Q: An arginine in a loop of the target, an extracellular small neutral protease from Streptomyces, meets several residues of this nanobody.
The target sequence: TVTVTYDPSNAPSFQQEIANAAQIWNSSVRNVQLRAGGNADFSYYEGNDSRGSYAQTDGHGRGYIFLDYQQNQQYDSTRVTAHETGHVLGLPDHYQGPCSELMSGGGPGPSCTNPYPNAQERSRVNALWANG
The starting nanobody: QVKLQESGGGLVQPGGSLRLSCASSVPLSYLPALGWYRQAPGKQRELVAGIKGYGRTSYADSVKGRFTISRDDAKNTVFLQMNSLTTEDTAVYYCNAVQLVNGVFEEYWGQGTQVTVSS

Computed backbone of the complex, before any changes:
Amino acid sequence: TVTVTYDPSNAPSFQQEIANAAQIWNSSVRNVQLRAGGNADFSYYEGNDSRGSYAQTDGHGRGYIFLDYQQNQQYDSTRVTAHETGHVLGLPDHYQGPCSELMSGGGPGPSCTNPYPNAQERSRVNALWANG
Amino acid sequence: QVKLQESGGGLVQPGGSLRLSCASSVPLSYLPALGWYRQAPGKQRELVAGIKGYGRTSYADSVKGRFTISRDDAKNTVFLQMNSLTTEDTAVYYCNAVQLVNGVFEEYWGQGTQVTVSS
């Protein structure tokens, strides 16, 4: 099991959502675990951008997540946060997917509140992290 | 320092089409959020279309179905295909990108390209 450290301190408005997203991923996958800490592998930020939230990442635990205020008010904020965290763990977008897929993001609309990865997404993250 | 340069603006009749291009001085993979904004005289600058990593797009309601944003990573270029233009689309169109540099979000703007739709 690989530990990946994240720094939530630059997203003070989303502390609960970040903690929830980390717990969701930690309970969903075995080969990687997320832990808060300084000198982190990736960081969360917050702000305003009309394009919404996004991640800039190598897809293997490094980079950052930007959480947009308006998107996180319109859509379920824990789902948004867990979705962006999924990019850091190596998952691509699948915008056309159903609400049961975490990586469909906002595609199913704001009524979709599911913050959990499905079985296929969980298996893919475990495979991506099997060798460290 | 990221530099963005727009091209492809001009004068077009209502119902016509234009394709805007925005060339980036750095690979588009370094720019997690890119897009096109426009500003008509006397109005605030507004997002027209955005494109993020993994190719996800967003559009202003007023342009959905008529405009398409796309990117060519090999050419470091973002495009805006504008179809079914109306006089309400007349504006200066700006390319925009965001990058996190040393803990600070930097926004980069092109100089703009004029689009004029004349009846």
How should I read the results?

A: Structures and outcomes are all model predictions, so experiments could tell another story. Numbering runs sequentially along each chain, and the arginine is the target's Arg51. Swaps are always in the binder, and each mutant is compared with the parent sequence, the best so far.

Q: What do L31T in CDR1 and G50Q in CDR2 do?

A: The calculation strongly disfavors them. Binder Leu31 only grazes target Gln56, and binder Gly50 grazes target Arg51. The mutant has no reliable pose, perhaps because glutamine needs room that glycine does not.

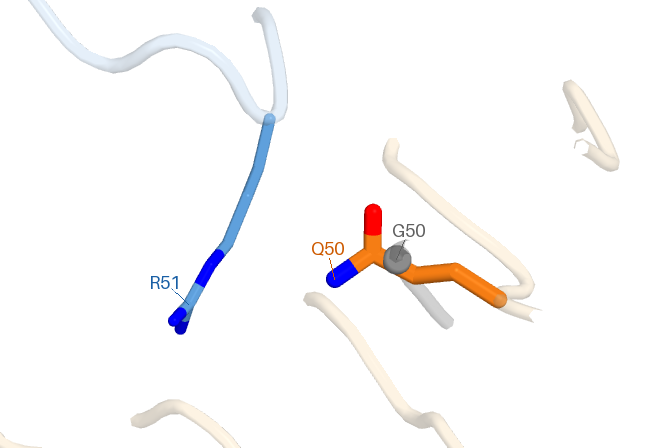
G50Q beside target Arg51, with the old side chain gray, the new orange and target residues blue. Here and below, any dashes link polar atoms that lie close in one sampled model; some don't hold up in repeat predictions, and the text doesn't count them.

Q: And S29E, P32T and S58Q?

A: Strongly disfavored, with no dependable placement. In the parent sequence, Ser29 makes a backbone hydrogen bond to target Gln56, Pro32 rests on target Tyr54 and Gln56, and Ser58 brushes target Arg51. Losing proline may loosen CDR1.

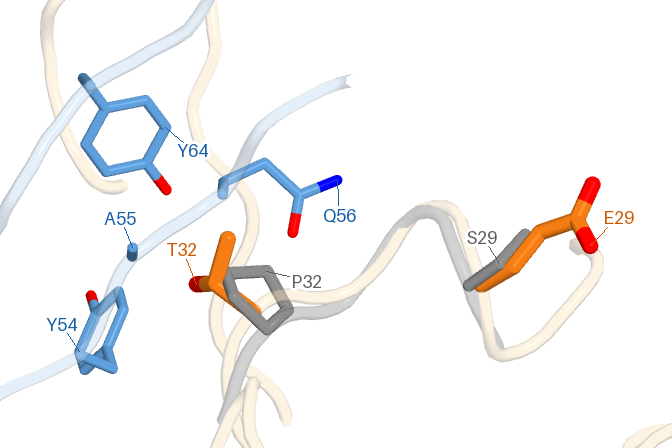
P32T and S29E, overlaid on the parent pose, near target Tyr54 and Gln56.

Q: What about leucines, S29L and P32L?

A: These are heavily disfavored too, and the pose is uncertain. Neither threonine nor leucine has proline's rigid ring to set against target Tyr54, though position 29 changes in both mutants.

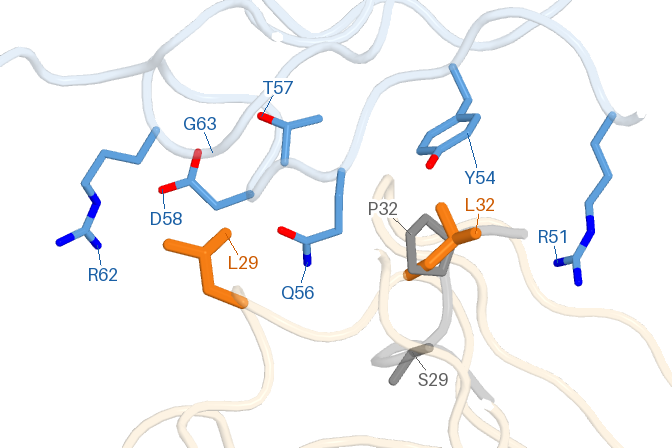
P32L and S29L near target Tyr54 and Gln56.

Q: How do R56K in CDR2 and F105Y in CDR3 fare?

A: The calculation disfavors them by a wide margin and cannot place the binder securely. Binder Arg56 lies against target Tyr95, and binder Phe105 against target Tyr45, Tyr64 and Phe66. Lysine lacks arginine's flat end, while tyrosine adds a hydroxyl to an aromatic patch. Either might matter.

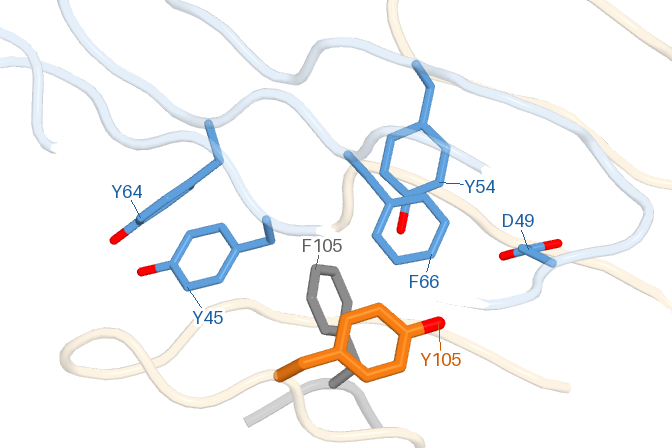
F105Y among target Tyr45, Tyr64 and Phe66.

Q: Suppose F105Y comes with G35L and L100F?

A: That mutant is strongly disfavored, with no trustworthy pose. Binder Leu100 shares target Tyr45 and Tyr64 with Phe105, and binder Gly35 skims target Arg51. All the replacements are larger, so crowding is plausible.

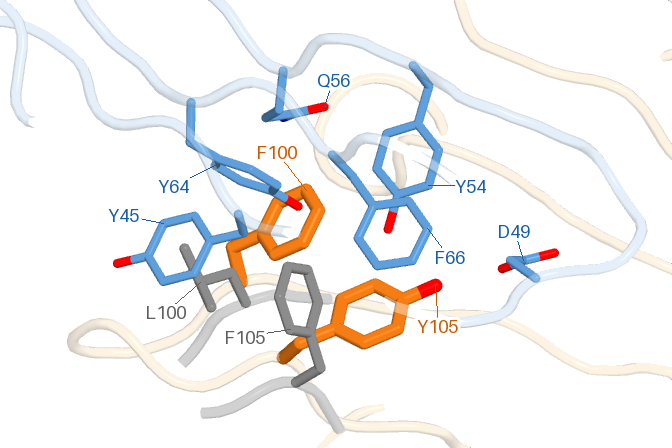
F105Y and L100F, overlaid on the parent pose, near target Tyr45, Tyr64 and Phe66.

Q: What of L34F and K52T?

A: They are sharply disfavored, leaving the pose unresolved. The backbone of binder Leu34 hydrogen-bonds to target Arg51. Binder Lys52 bonds to the backbone of target Arg51 and Ser53 and leans on target Tyr54, a reach threonine probably cannot match.

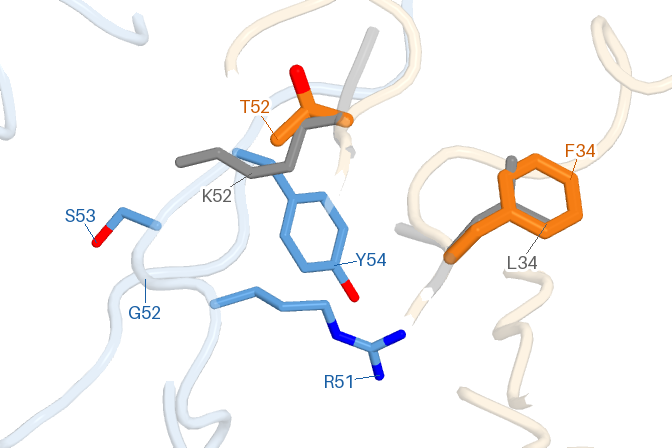
K52T and L34F, overlaid on the parent pose, by target Arg51, Ser53 and Tyr54.

Q: And L34M with S58N?

A: The calculation plainly favors this mutant, which becomes the parent sequence. Where serine merely brushed target Arg51, Asn58 hydrogen-bonds to the backbone of target Ser50. Met34 only grazes Arg51, without the earlier backbone bond. The amide's new bond may explain the gain, but neither swap appears alone.

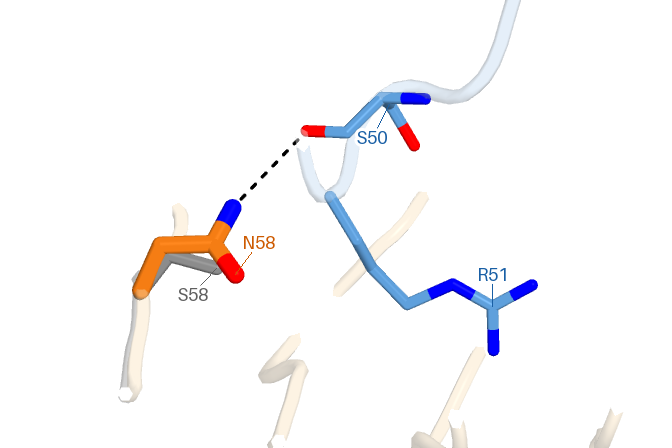
S58N beside target Ser50 and Arg51.

Q: What happens with A33W, Y54W and N58Y?

A: They are strongly disfavored, and no pose is convincing. Binder Ala33 sits against target Arg51 and Tyr54, while the binder's own Tyr54 touches target His87 and Pro92. Bigger rings may not fit, and Asn58's amide is gone.

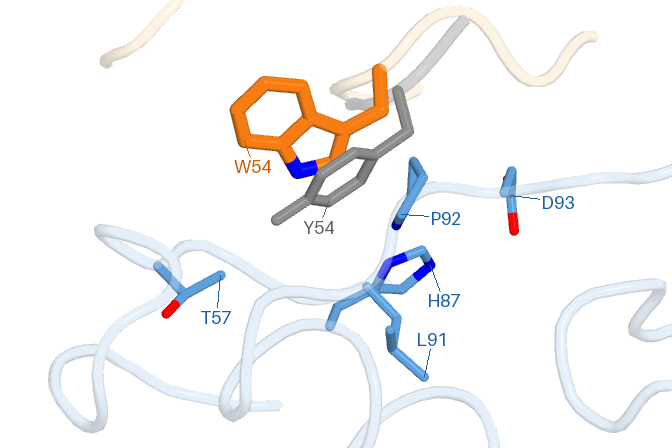
Y54W, overlaid on the parent pose, near target His87, Pro92 and Asp93.

Q: What about A33V, K52R and Y54F?

A: The calculation heavily disfavors the set and gives no firm placement. Valine enlarges the contact residue by target Arg51, arginine replaces the lysine bonded to the target backbone, and phenylalanine drops a hydroxyl near target His87. The contacts do not single out a cause.

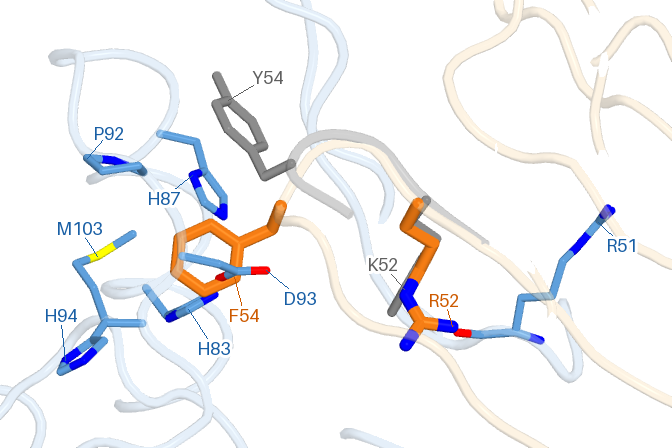
Y54F and K52R, overlaid on the parent pose, with target Arg51, His87 and Pro92.

Q: And just K52R and Y54F?

A: Also strongly disfavored, again without a settled pose. The loss therefore does not require Val33, as the CDR2 pair suffices.

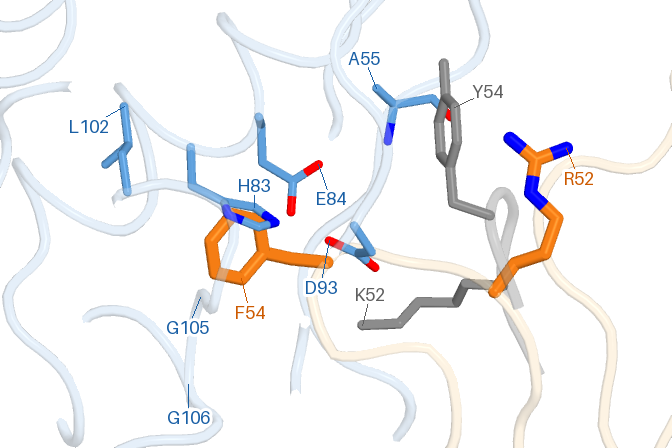
Y54F and K52R, overlaid on the parent pose, with target His83, Glu84 and Asp93.

Q: How about A33V, K52R and G53P?

A: This mutant is clearly favored and becomes the parent sequence. Val33 keeps alanine's contacts. Arg52 keeps lysine's backbone bonds and its contact with target Tyr54, and also lies against target Arg51 and Gly52. Pro53 meets target Tyr54, where glycine had no steady contact, and framework Tyr37 now touches target Arg51. Proline may stiffen CDR2. Since Val33 and Arg52 are acceptable here, their earlier loss could reflect Y54F, the absence of Pro53, or both.

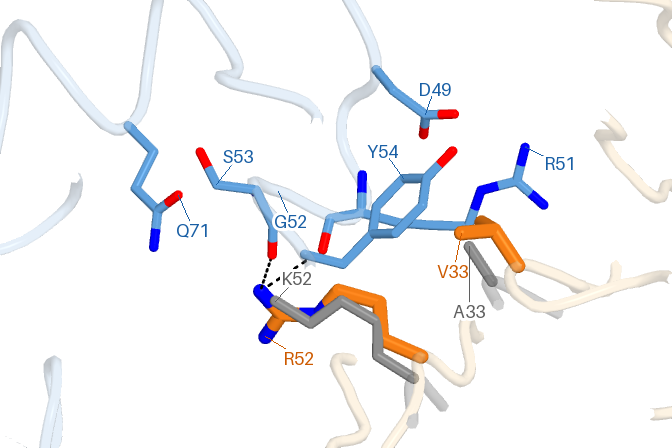
K52R and A33V near target Arg51, Gly52, Ser53 and Tyr54.

Q: What do Y30S, Y54F and N102G do?

A: The calculation strongly disfavors them, with no credible pose. Binder Tyr54 rests on target His87, Pro92 and Asp93, but binder Tyr30 only skims target Gln56 and Asn102 has no lasting contact. Changes in loop shape might contribute.

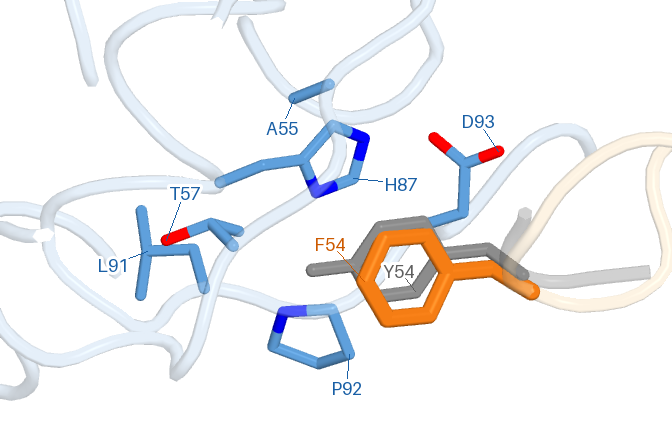
Y54F, overlaid on the parent pose, near target His87, Pro92 and Asp93.

Q: And G50D with Y54W?

A: Heavily disfavored, and the placement is uncertain. An acid near target Arg51 sounds attractive, but it may lack room at binder position 50, or tryptophan may be too broad beside target His87.

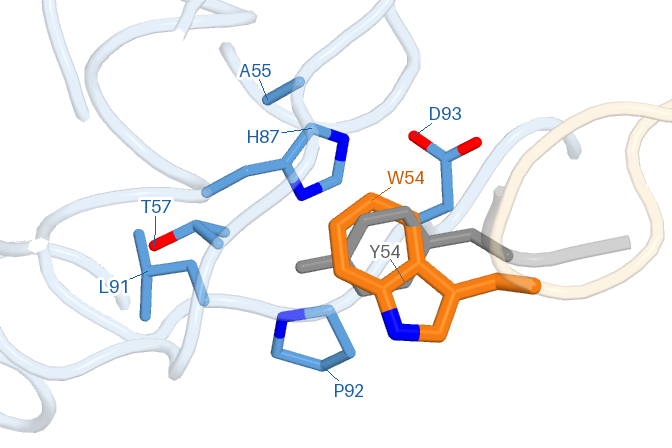
Y54W, overlaid on the parent pose, beside target His87 and Pro92.

Q: What about G35T, N58E and V98D?

A: They are disfavored by a large margin, without a reliable pose. Binder Val98 lightly touches target Asp49, Arg51 and Tyr54, so aspartate might be repelled by Asp49. The mutant also gives up Asn58's amide and adds bulk at Gly35.

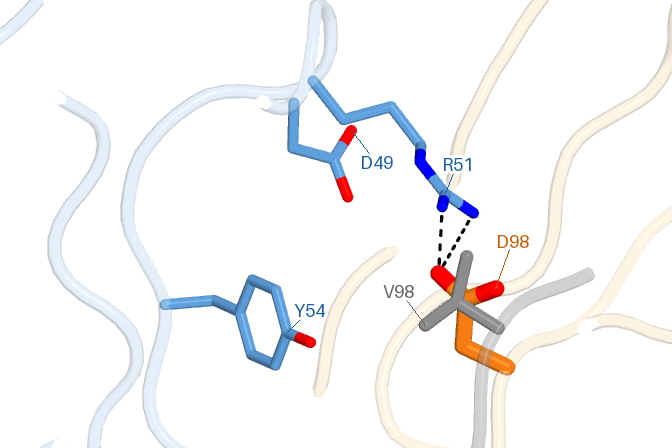
V98D near target Asp49, Arg51 and Tyr54.

Q: How do S29G, N58P and V98G fare?

A: The calculation strongly disfavors them and leaves the pose in doubt. Proline cannot donate Asn58's hydrogen bond to target Ser50, and the glycines may slacken the loops facing target Gln56 and Arg51.

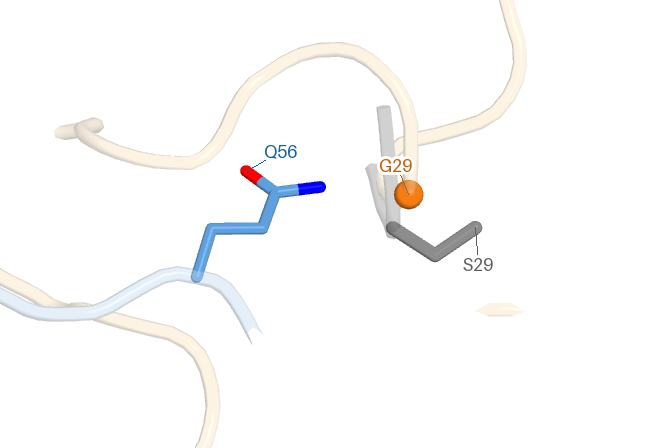
S29G beside target Gln56.

Q: And S29Y with Y54F?

A: The calculation is about neutral, so the parent sequence stays. Tyr29 keeps the bond to target Gln56, which needs only its backbone. Phe54 retains target His87 and Asp93, trading Pro92 for Thr57, and binder Pro53 gains target Ala55. The hydroxyl thus seems dispensable in this setting.

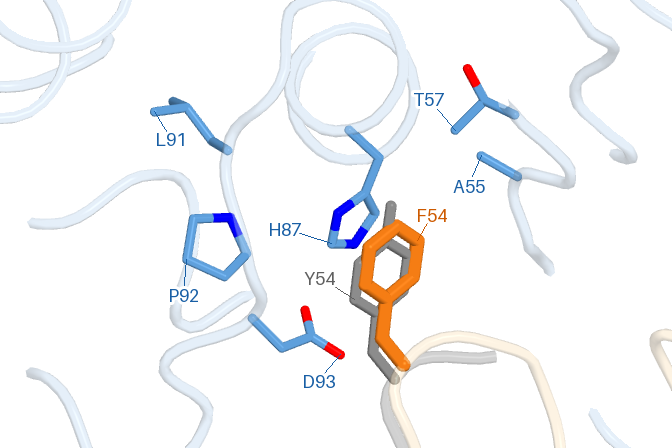
Y54F near target Thr57, His87 and Asp93.

Q: What of Y54R and F105L?

A: Strongly disfavored, with no secure pose. Each swap removes an aromatic ring, one from beside target His87 and the other from target Tyr45, Tyr64 and Phe66, probably weakening the packing.

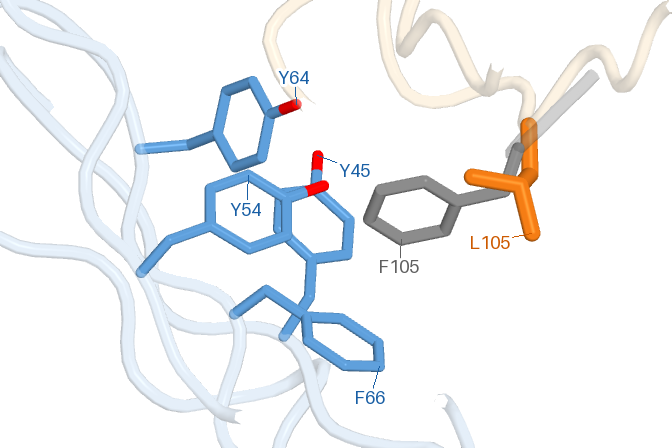
F105L, overlaid on the parent pose, near target Tyr45, Tyr64 and Phe66.

Q: Which design comes out best?

A: The one carrying A33V, L34M, K52R, G53P and S58N, strongly favored over the start. Its predicted interface is confident, and Met34 shows the backbone bond to target Arg51.
Its sequence: QVKLQESGGGLVQPGGSLRLSCASSVPLSYLPVMGWYRQAPGKQRELVAGIRPYGRTNYADSVKGRFTISRDDAKNTVFLQMNSLTTEDTAVYYCNAVQLVNGVFEEYWGQGTQVTVSS

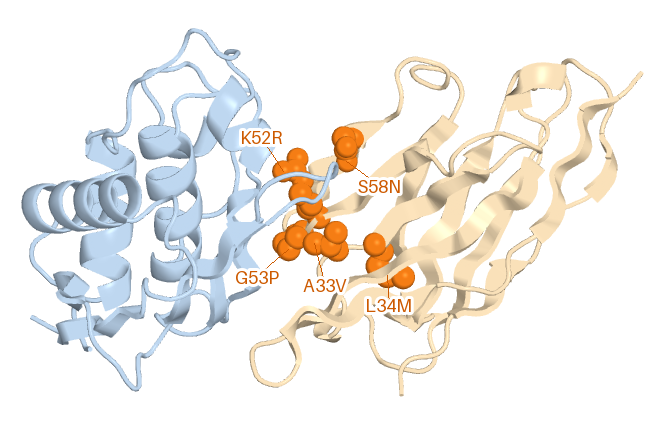
The final complex, with the target pale blue, the binder pale orange and changed side chains as orange spheres.

Q: So what does this target want?

A: The predictions favor surrounding target Arg51 with binder Val33, Tyr37 and Leu47, plus hydrogen bonds from Asn96 and the Met34 backbone. They favor a long basic side chain at binder position 52 and a short amide at 58, both bonding to that loop's backbone, and prolines at 32 and 53 against target Tyr54. Binder position 54 suits tyrosine, or sometimes phenylalanine, beside target His87, with binder Arg56 on target Tyr95. Leu100 and Phe105 cover the target's aromatic patch.

Mutants that enlarge binder Gly35 or Gly50, put tryptophan or arginine at 54, or replace Pro32, Val98 or Phe105 are all disfavored. Those swaps always come with others, so the predictions counsel caution there without establishing individual blame.